The target is a thioesterase superfamily protein from Pseudomonadota.

Target sequence: MHSTTLRFLASQTTLPQAGRIPGGTVLRWVDETGFACASAWAKGACITEFVGGAHFVRAIRPGDLVEVHARLAYTTDTSMCLAVEVRSGAVHGAPLEDVVHCVAVYTAVDASDQPRTVDKWSPETPGDIALAQRVKAHIDAARAAQ

Starting minibinder: MKVDAEIDEEGDLYLVVRPESPSEKFEVYIIPQEDGELVIVIIVDEDGDQEIFILRVDKGSAKYDPEKRVVYVKLKDYNALLQ

Computed backbone of the complex, before any changes:
């Protein structure tokens, strides 16, 4: 499996009335972690093509432990297609709980920002195959609606 | 990596970060900041699976024991985090 997990404590640096982390901030964490995962596979620069499927089921509070887990699901000739999951919770307590599940696509580029080829990732385990099928179905549906 | 929480006898909360196995490569970078804080970056990278823990802490709040391969971080806002 090819993956990147980013962990950190949610910041408390804003005004005291900010009791919850905004959804846009969570999406930035999704993109940053997905970008890191994709760039490691591509061994070079990438651009964000698509981030979608964000359905937030839980708030994140300042001081929570946040875990962002990006997994490479499949590749095209030039792109990495990922699942990205965010979990959070109090540092001391029950296991971290789901916040949002996203899909993301990153395109590898050369020095002129033109798409370039990447190594193929082929899922081998039943779990990897199921992930690839689920992410591909989501991305295909999103592209058909454009 | 393995991330645990411990509470000492004074009620202070600590994060405890260590490798999951003796063979797990566990890199710790401590980057002093101009304001007297530290940025601690903990990295595990094994065969395409990467884990990164980033912490910004006051200079007295953390220590790294390289012999035991463990990072301890005291958290300032423990009581606020429990509510």
């Amino acid at each position: 499996m090819h993956s990147t997990t980013l962990r950190f404590l949610a910041s408390q640096t804003t005004l005291p009335q900010a009791g919850r982390i905004p959804g846009g901030t969570v999406l930035r964490w999704v993109d940053e972690t997905g970008f890191a995962c994709a760039s490691a596979w591509a061994k070079g620069a990438c651009i964000t093509e698509f981030v979608g499927g964000a359905h937030f089921v839980r708030a994140i509070r300042p001081g929570d432990l946040v875990e962002v887990h990006a997994r490479l699901a499949y590749t095209t000739d030039t792109s990495m297609c990922l699942a990205v999951e965010v979990r959070s919770g109090a540092v001391h307590g029950a296991p971290l709980e789901d916040v949002v599940h996203c899909v993301a696509v990153y395109t590898a580029v050369d020095a002129s920002d033109q798409p370039r080829t990447v190594d193929k990732w082929s899922p081998e385990t039943p779990g990897d195959i199921a992930l690839a099928q689920r992410v591909k179905a989501h991305i295909d549906a999103a592209r058909a609606a454009q | 990596m393995k991330v645990d929480a411990e509470i000492d006898e004074e009620g202070d909360l600590y994060l405890v970060v260590r490798p999951e196995s003796p063979s797990e490569k566990f890199e710790v970078y401590i980057i002093p900041q101009e304001d007297g804080e530290l940025v601690i970056v903990i990295i595990v990278d094994e065969d395409g699976d990467q884990e990164i823990f980033i912490l910004r802490v006051d200079k007295g709040s953390a220590k790294y024991d390289p012999e035991k391969r463990v990072v301890y971080v005291k958290l300032k806002d423990y009581n606020a985090l429990l509510q």

All structures and binding outcomes described here were predicted by computation, and none was measured.

## Step 1: M1→V

Swapping the binder's first residue, M1→V, sharply decreased predicted affinity. The methionine sat in a loop and only grazed target R7, yet with valine the binder could not be placed reliably on the target. So light a contact does not explain so large a loss. The starting design remained the running best.

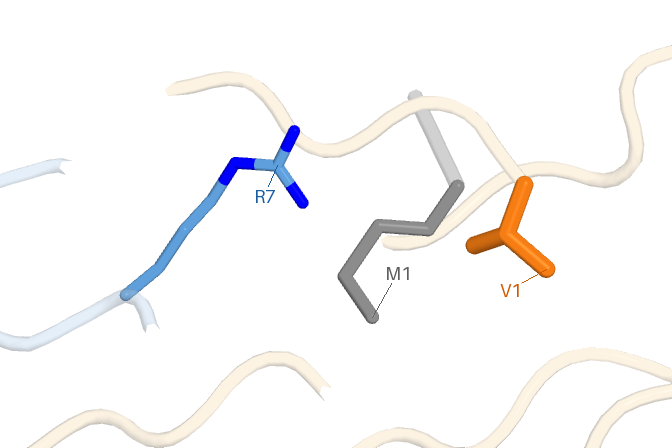
M1→V near target R7, with the variant laid onto the earlier pose; the old side chain is gray, the new one orange and the target residue blue. Each close-up shows one of several predicted models, with close polar atoms joined by dashes; some don't hold up in repeat predictions, and the text doesn't count them.

## Step 2: I52→V

Predicted affinity was essentially unchanged by I52→V, in the binder's fifth strand. Both residues formed backbone hydrogen bonds with target T5 and R7 and rested against target L6. Valine is smaller but keeps the branched, hydrophobic shape that suits a strand, which probably let it do the same job. The swap was not kept.

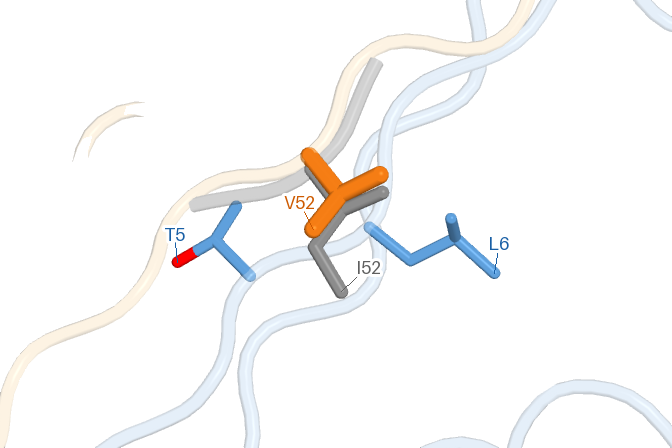
I52→V beside target T5 and L6.

## Step 3: L75→A

The loop swap L75→A brought a large decrease in predicted affinity and was dropped. Leucine had nestled against target V91, whereas alanine made no lasting contact. Binder A5 also left target H92, and binder G48 and D49 lost hydrogen bonds to target S3. Removing this hydrophobic support may have loosened the wider interface.

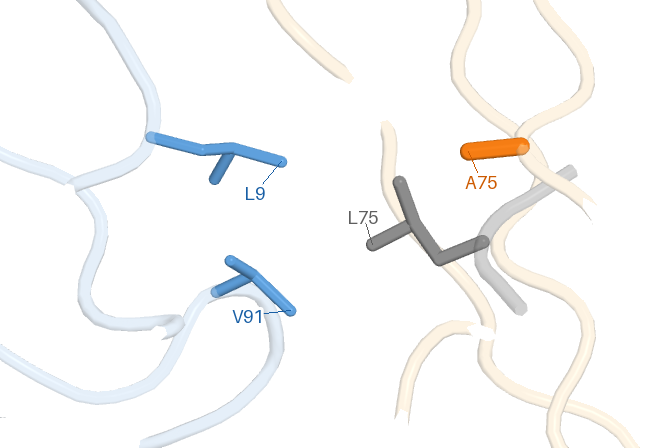
L75→A with target L9 and V91.

## Step 4: F53→G

With F53→G, in the fifth strand, predicted affinity decreased steeply. The phenylalanine had lain against target R7, F8 and L65, and the glycine variant had no dependable binding pose. Glycine removes that packing surface and makes a strand more flexible, and either effect could have contributed. The running best kept F53.

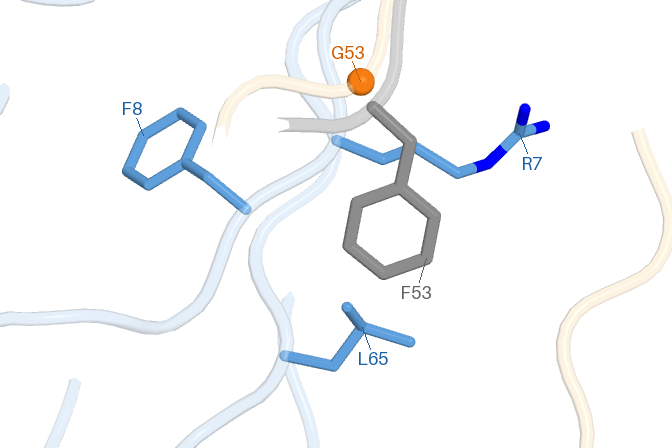
F53→G with target R7, F8 and L65.

## Step 5: L81→N

L81→N, in the binder's helix, greatly decreased predicted affinity and was discarded. Leucine had brushed target Q12, P62 and G63, while asparagine held no steady contact. Binder M1 settled against target R7, but binder F53 parted from target F8 and L65, and binder G48 lost its backbone bond to target S3. The hydrophobic leucine may have helped orient the binder.

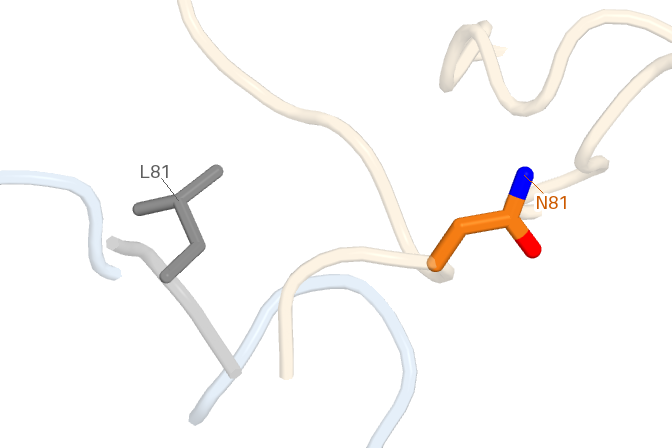
L81→N, with the old binder laid onto the new pose and no target residue close enough to draw.

## Step 6: L15→K

Predicted affinity fell far below the running best with L15→K, in the second strand. Leucine had made only glancing contact with target V91, but with lysine no convincing complex emerged. A charge is plausibly hard to accommodate beside this hydrophobic patch, or within the binder's own fold. L15 stayed.

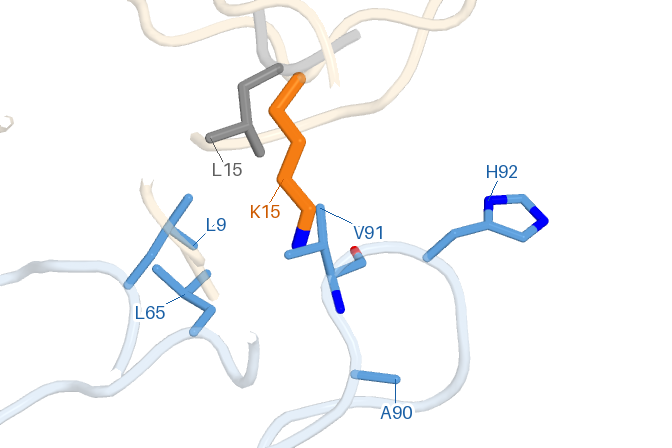
L15→K laid onto the earlier pose, with target L9, L65, A90, V91 and H92.

## Step 7: I43→T

I43→T, in the fourth strand, increased predicted affinity, and the variant became the running best. Neither residue had a persistent contact with the target, although binder D49 now leaned against target M1. A smaller, more polar side chain might have adjusted how the neighboring strand sat, but the contacts offer no direct explanation.

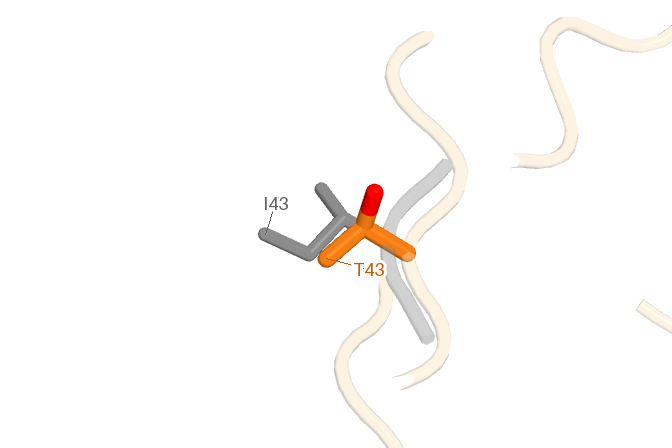
I43→T, with no target residue close enough to draw.

## Step 8: A5→H

Made in the first strand of the T43 design, A5→H increased predicted affinity. Alanine had rested against target H92 in that design. Histidine packed against both V91 and H92 and formed a hydrogen bond to the V91 backbone. Its ring offers a broad surface together with polar nitrogens, which probably suits a target loop with an available backbone group. The running best now carried H5 and T43.

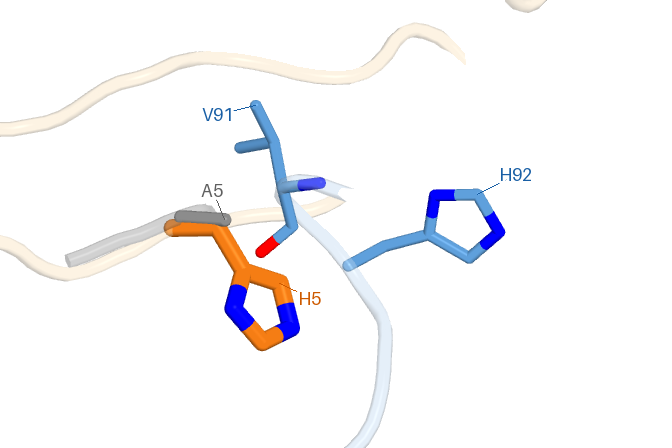
A5→H beside target V91 and H92.

## Step 9: M1→I

A large decrease in predicted affinity followed M1→I, at the binder's N terminus. Isoleucine skimmed target R7 just as methionine had, so the local contact does not account for it. Elsewhere, binder Y78 moved from target H92 to L9 and V91, binder L13 left target H92, and binder F53 left target F8. This suggests a less favorable seating, and the swap was dropped.

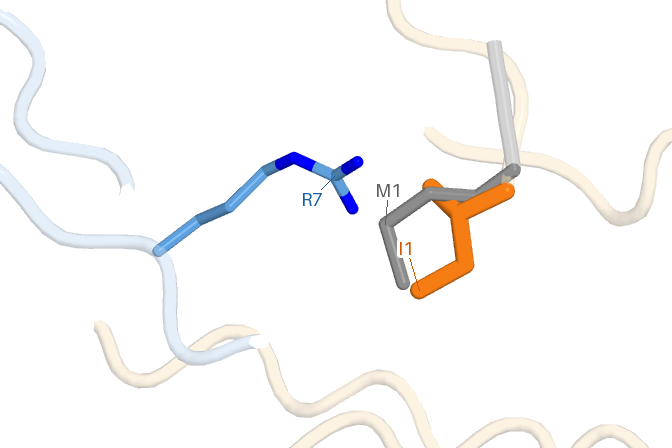
M1→I near target R7.

## Step 10: M1→D

M1→D, at the same binder position, decreased predicted affinity severely. Aspartate could in principle pair with target R7, but it made no stable target contact. Binder H5 lost its hydrogen bond to target V91, and binder F53 came away from target F8 and L65. Methionine was retained, having outperformed both branched and acidic replacements, perhaps because its long, flexible chain fitted the site better.

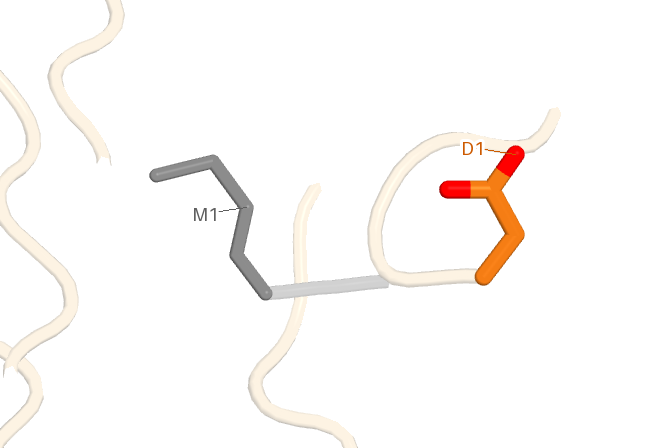
M1→D, with the old binder laid onto the new pose and no target residue near enough to show.

## Step 11: D49→N

Predicted affinity decreased markedly with D49→N, at the start of the fifth strand. Asparagine preserved the hydrogen bonds to target S3 but no longer lay against target M1. Binder G48 lost its bonds to target H2 and S3, and binder F53 left target F8. New contacts of binder L15 with target V91 and binder L75 with target L9 did not compensate. The negative charge may help position the target's N terminus, and D49 stayed.

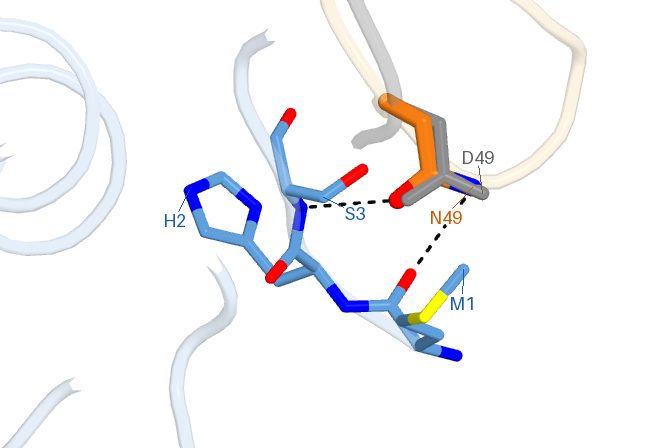
D49→N with target M1, H2 and S3.

## Step 12: Y78→F

The helix swap Y78→F left predicted affinity about level. Either ring packed against target H92, and binder L15 picked up a contact with target V91. The tyrosine hydroxyl therefore seemed dispensable, but removing it offered no clear gain, and the running best kept Y78.

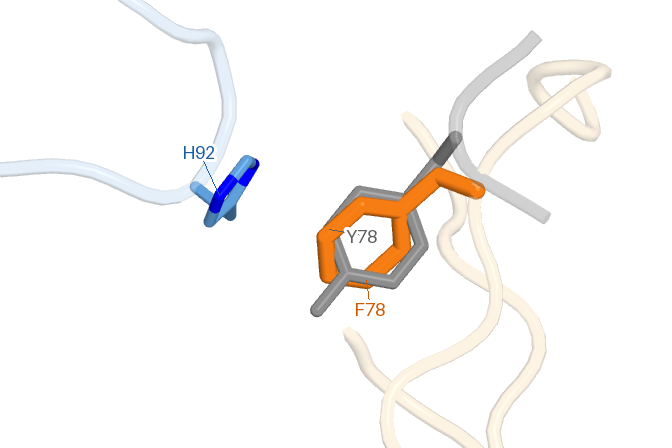
Y78→F beside target H92.

## Step 13: E51→Y

E51→Y, in the fifth strand, caused a steep decrease in predicted affinity and was not kept. Tyrosine still rested on target T5 but could not reproduce glutamate's salt bridge with target R7. The hydrogen bond from binder H5 to target V91 also disappeared, as did the contact of binder L13 with target H92. Losing the charge pair is a likely cause, though the ring's bulk may have mattered too.

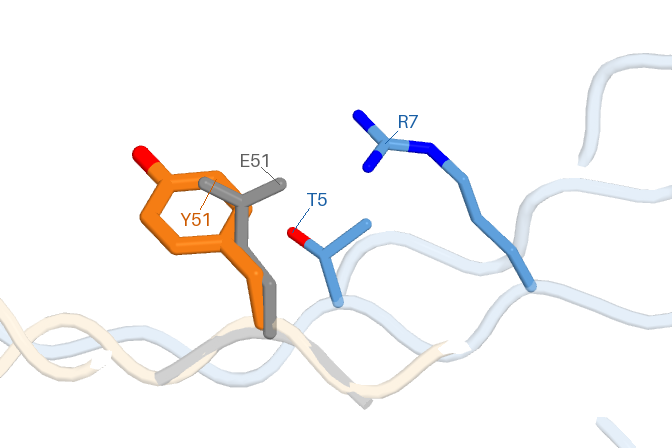
E51→Y with target T5 and R7.

## Step 14: L75→Q

Predicted affinity decreased with the loop swap L75→Q, so leucine stayed. Glutamine gave up the packing against target V91 and only brushed target L9. Binder L15 gained contact with V91, while binder D49 left target M1. Together with the earlier alanine result, this suggests that the position needs both bulk and hydrophobic character.

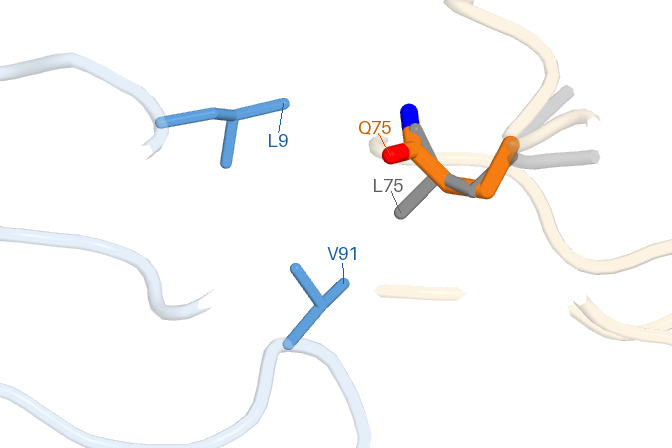
L75→Q with target L9 and V91.

## Step 15: D77→N

In the helix, D77→N strongly decreased predicted affinity and was set aside. Aspartate had only just reached target Q12, and asparagine made no consistent contact. Binder L75 and Y78 gained contacts with target L9 and V91, respectively, but binder L13 left target H92, and binder G48 and D49 lost hydrogen bonds to target S3. Aspartate often stabilizes the beginning of a helix, so the effect may have come through the binder's own structure.

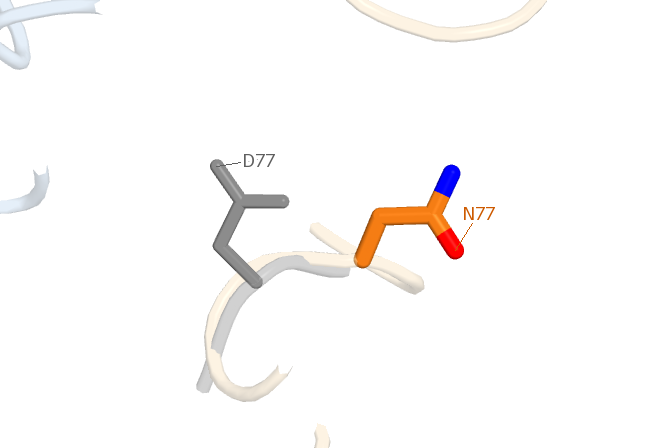
D77→N, with the old binder laid onto the new pose and no target residue within drawing range.

## Step 16: Q50→E

Q50→E, in the fifth strand, produced a large decrease in predicted affinity. Glutamine had paired through its backbone with target S3 and T5, whereas the glutamate variant had no trustworthy pose. Glutamate can make the same backbone bonds, so those alone do not explain the loss. Another negative charge in an already acidic stretch of the binder may have been unfavorable. The swap was dropped.

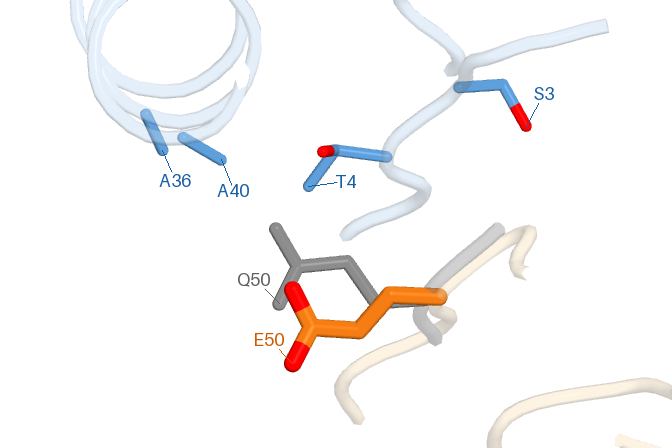
Q50→E with target S3, T4, A36 and A40.

## The overall best

The best design carried I43→T and A5→H. Its predicted affinity was far higher than that of the starting design, and its interface was modelled with confidence.

Final sequence: MKVDHEIDEEGDLYLVVRPESPSEKFEVYIIPQEDGELVIVITVDEDGDQEIFILRVDKGSAKYDPEKRVVYVKLKDYNALLQ

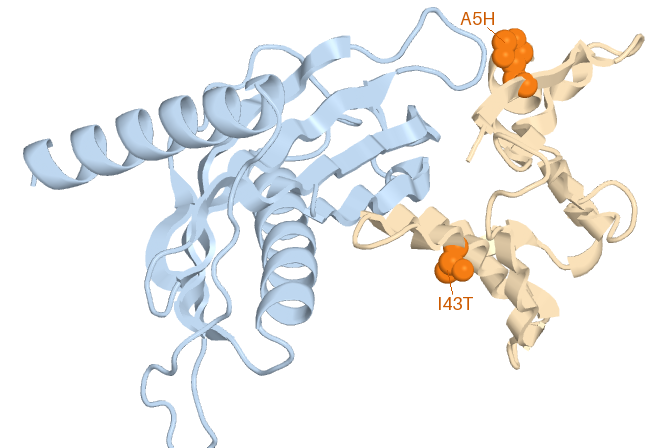
The whole final complex, with the target pale blue, the binder pale orange and the side chains changed by A5→H and I43→T as orange spheres.

## What this target wants

The predictions favor a binder strand that pairs with the target's N-terminal strand. Binder G48, Q50, I52 and I54 supplied backbone hydrogen bonds along target S3, T5 and R7. On that framework, they favor aspartate at 49 near target M1 and S3, neutral glutamine at 50, and glutamate at 51 opposite target R7. Hydrophobic side chains completed the strand's contacts: isoleucine or valine at 52 and isoleucine at 54 against target L6, phenylalanine at 53 against target R7, F8 and L65, and leucine at 55 against target L9.

They also favor covering the target's V91 and H92 loop. This was achieved with a hydrogen-bonding histidine at binder position 5, leucines at 13 and 75, and an aromatic ring at 78, either tyrosine or phenylalanine. Away from the interface, threonine was preferred to isoleucine at 43.

The predictions argue against removing the binder's charge at 49 or 51, adding one at 15 or 50, stripping the side chain from 53, or making 75 small or polar. They also favor keeping binder M1, L15, D77 and L81. These residues hardly met the target, yet every swap tried at them sharply decreased predicted affinity.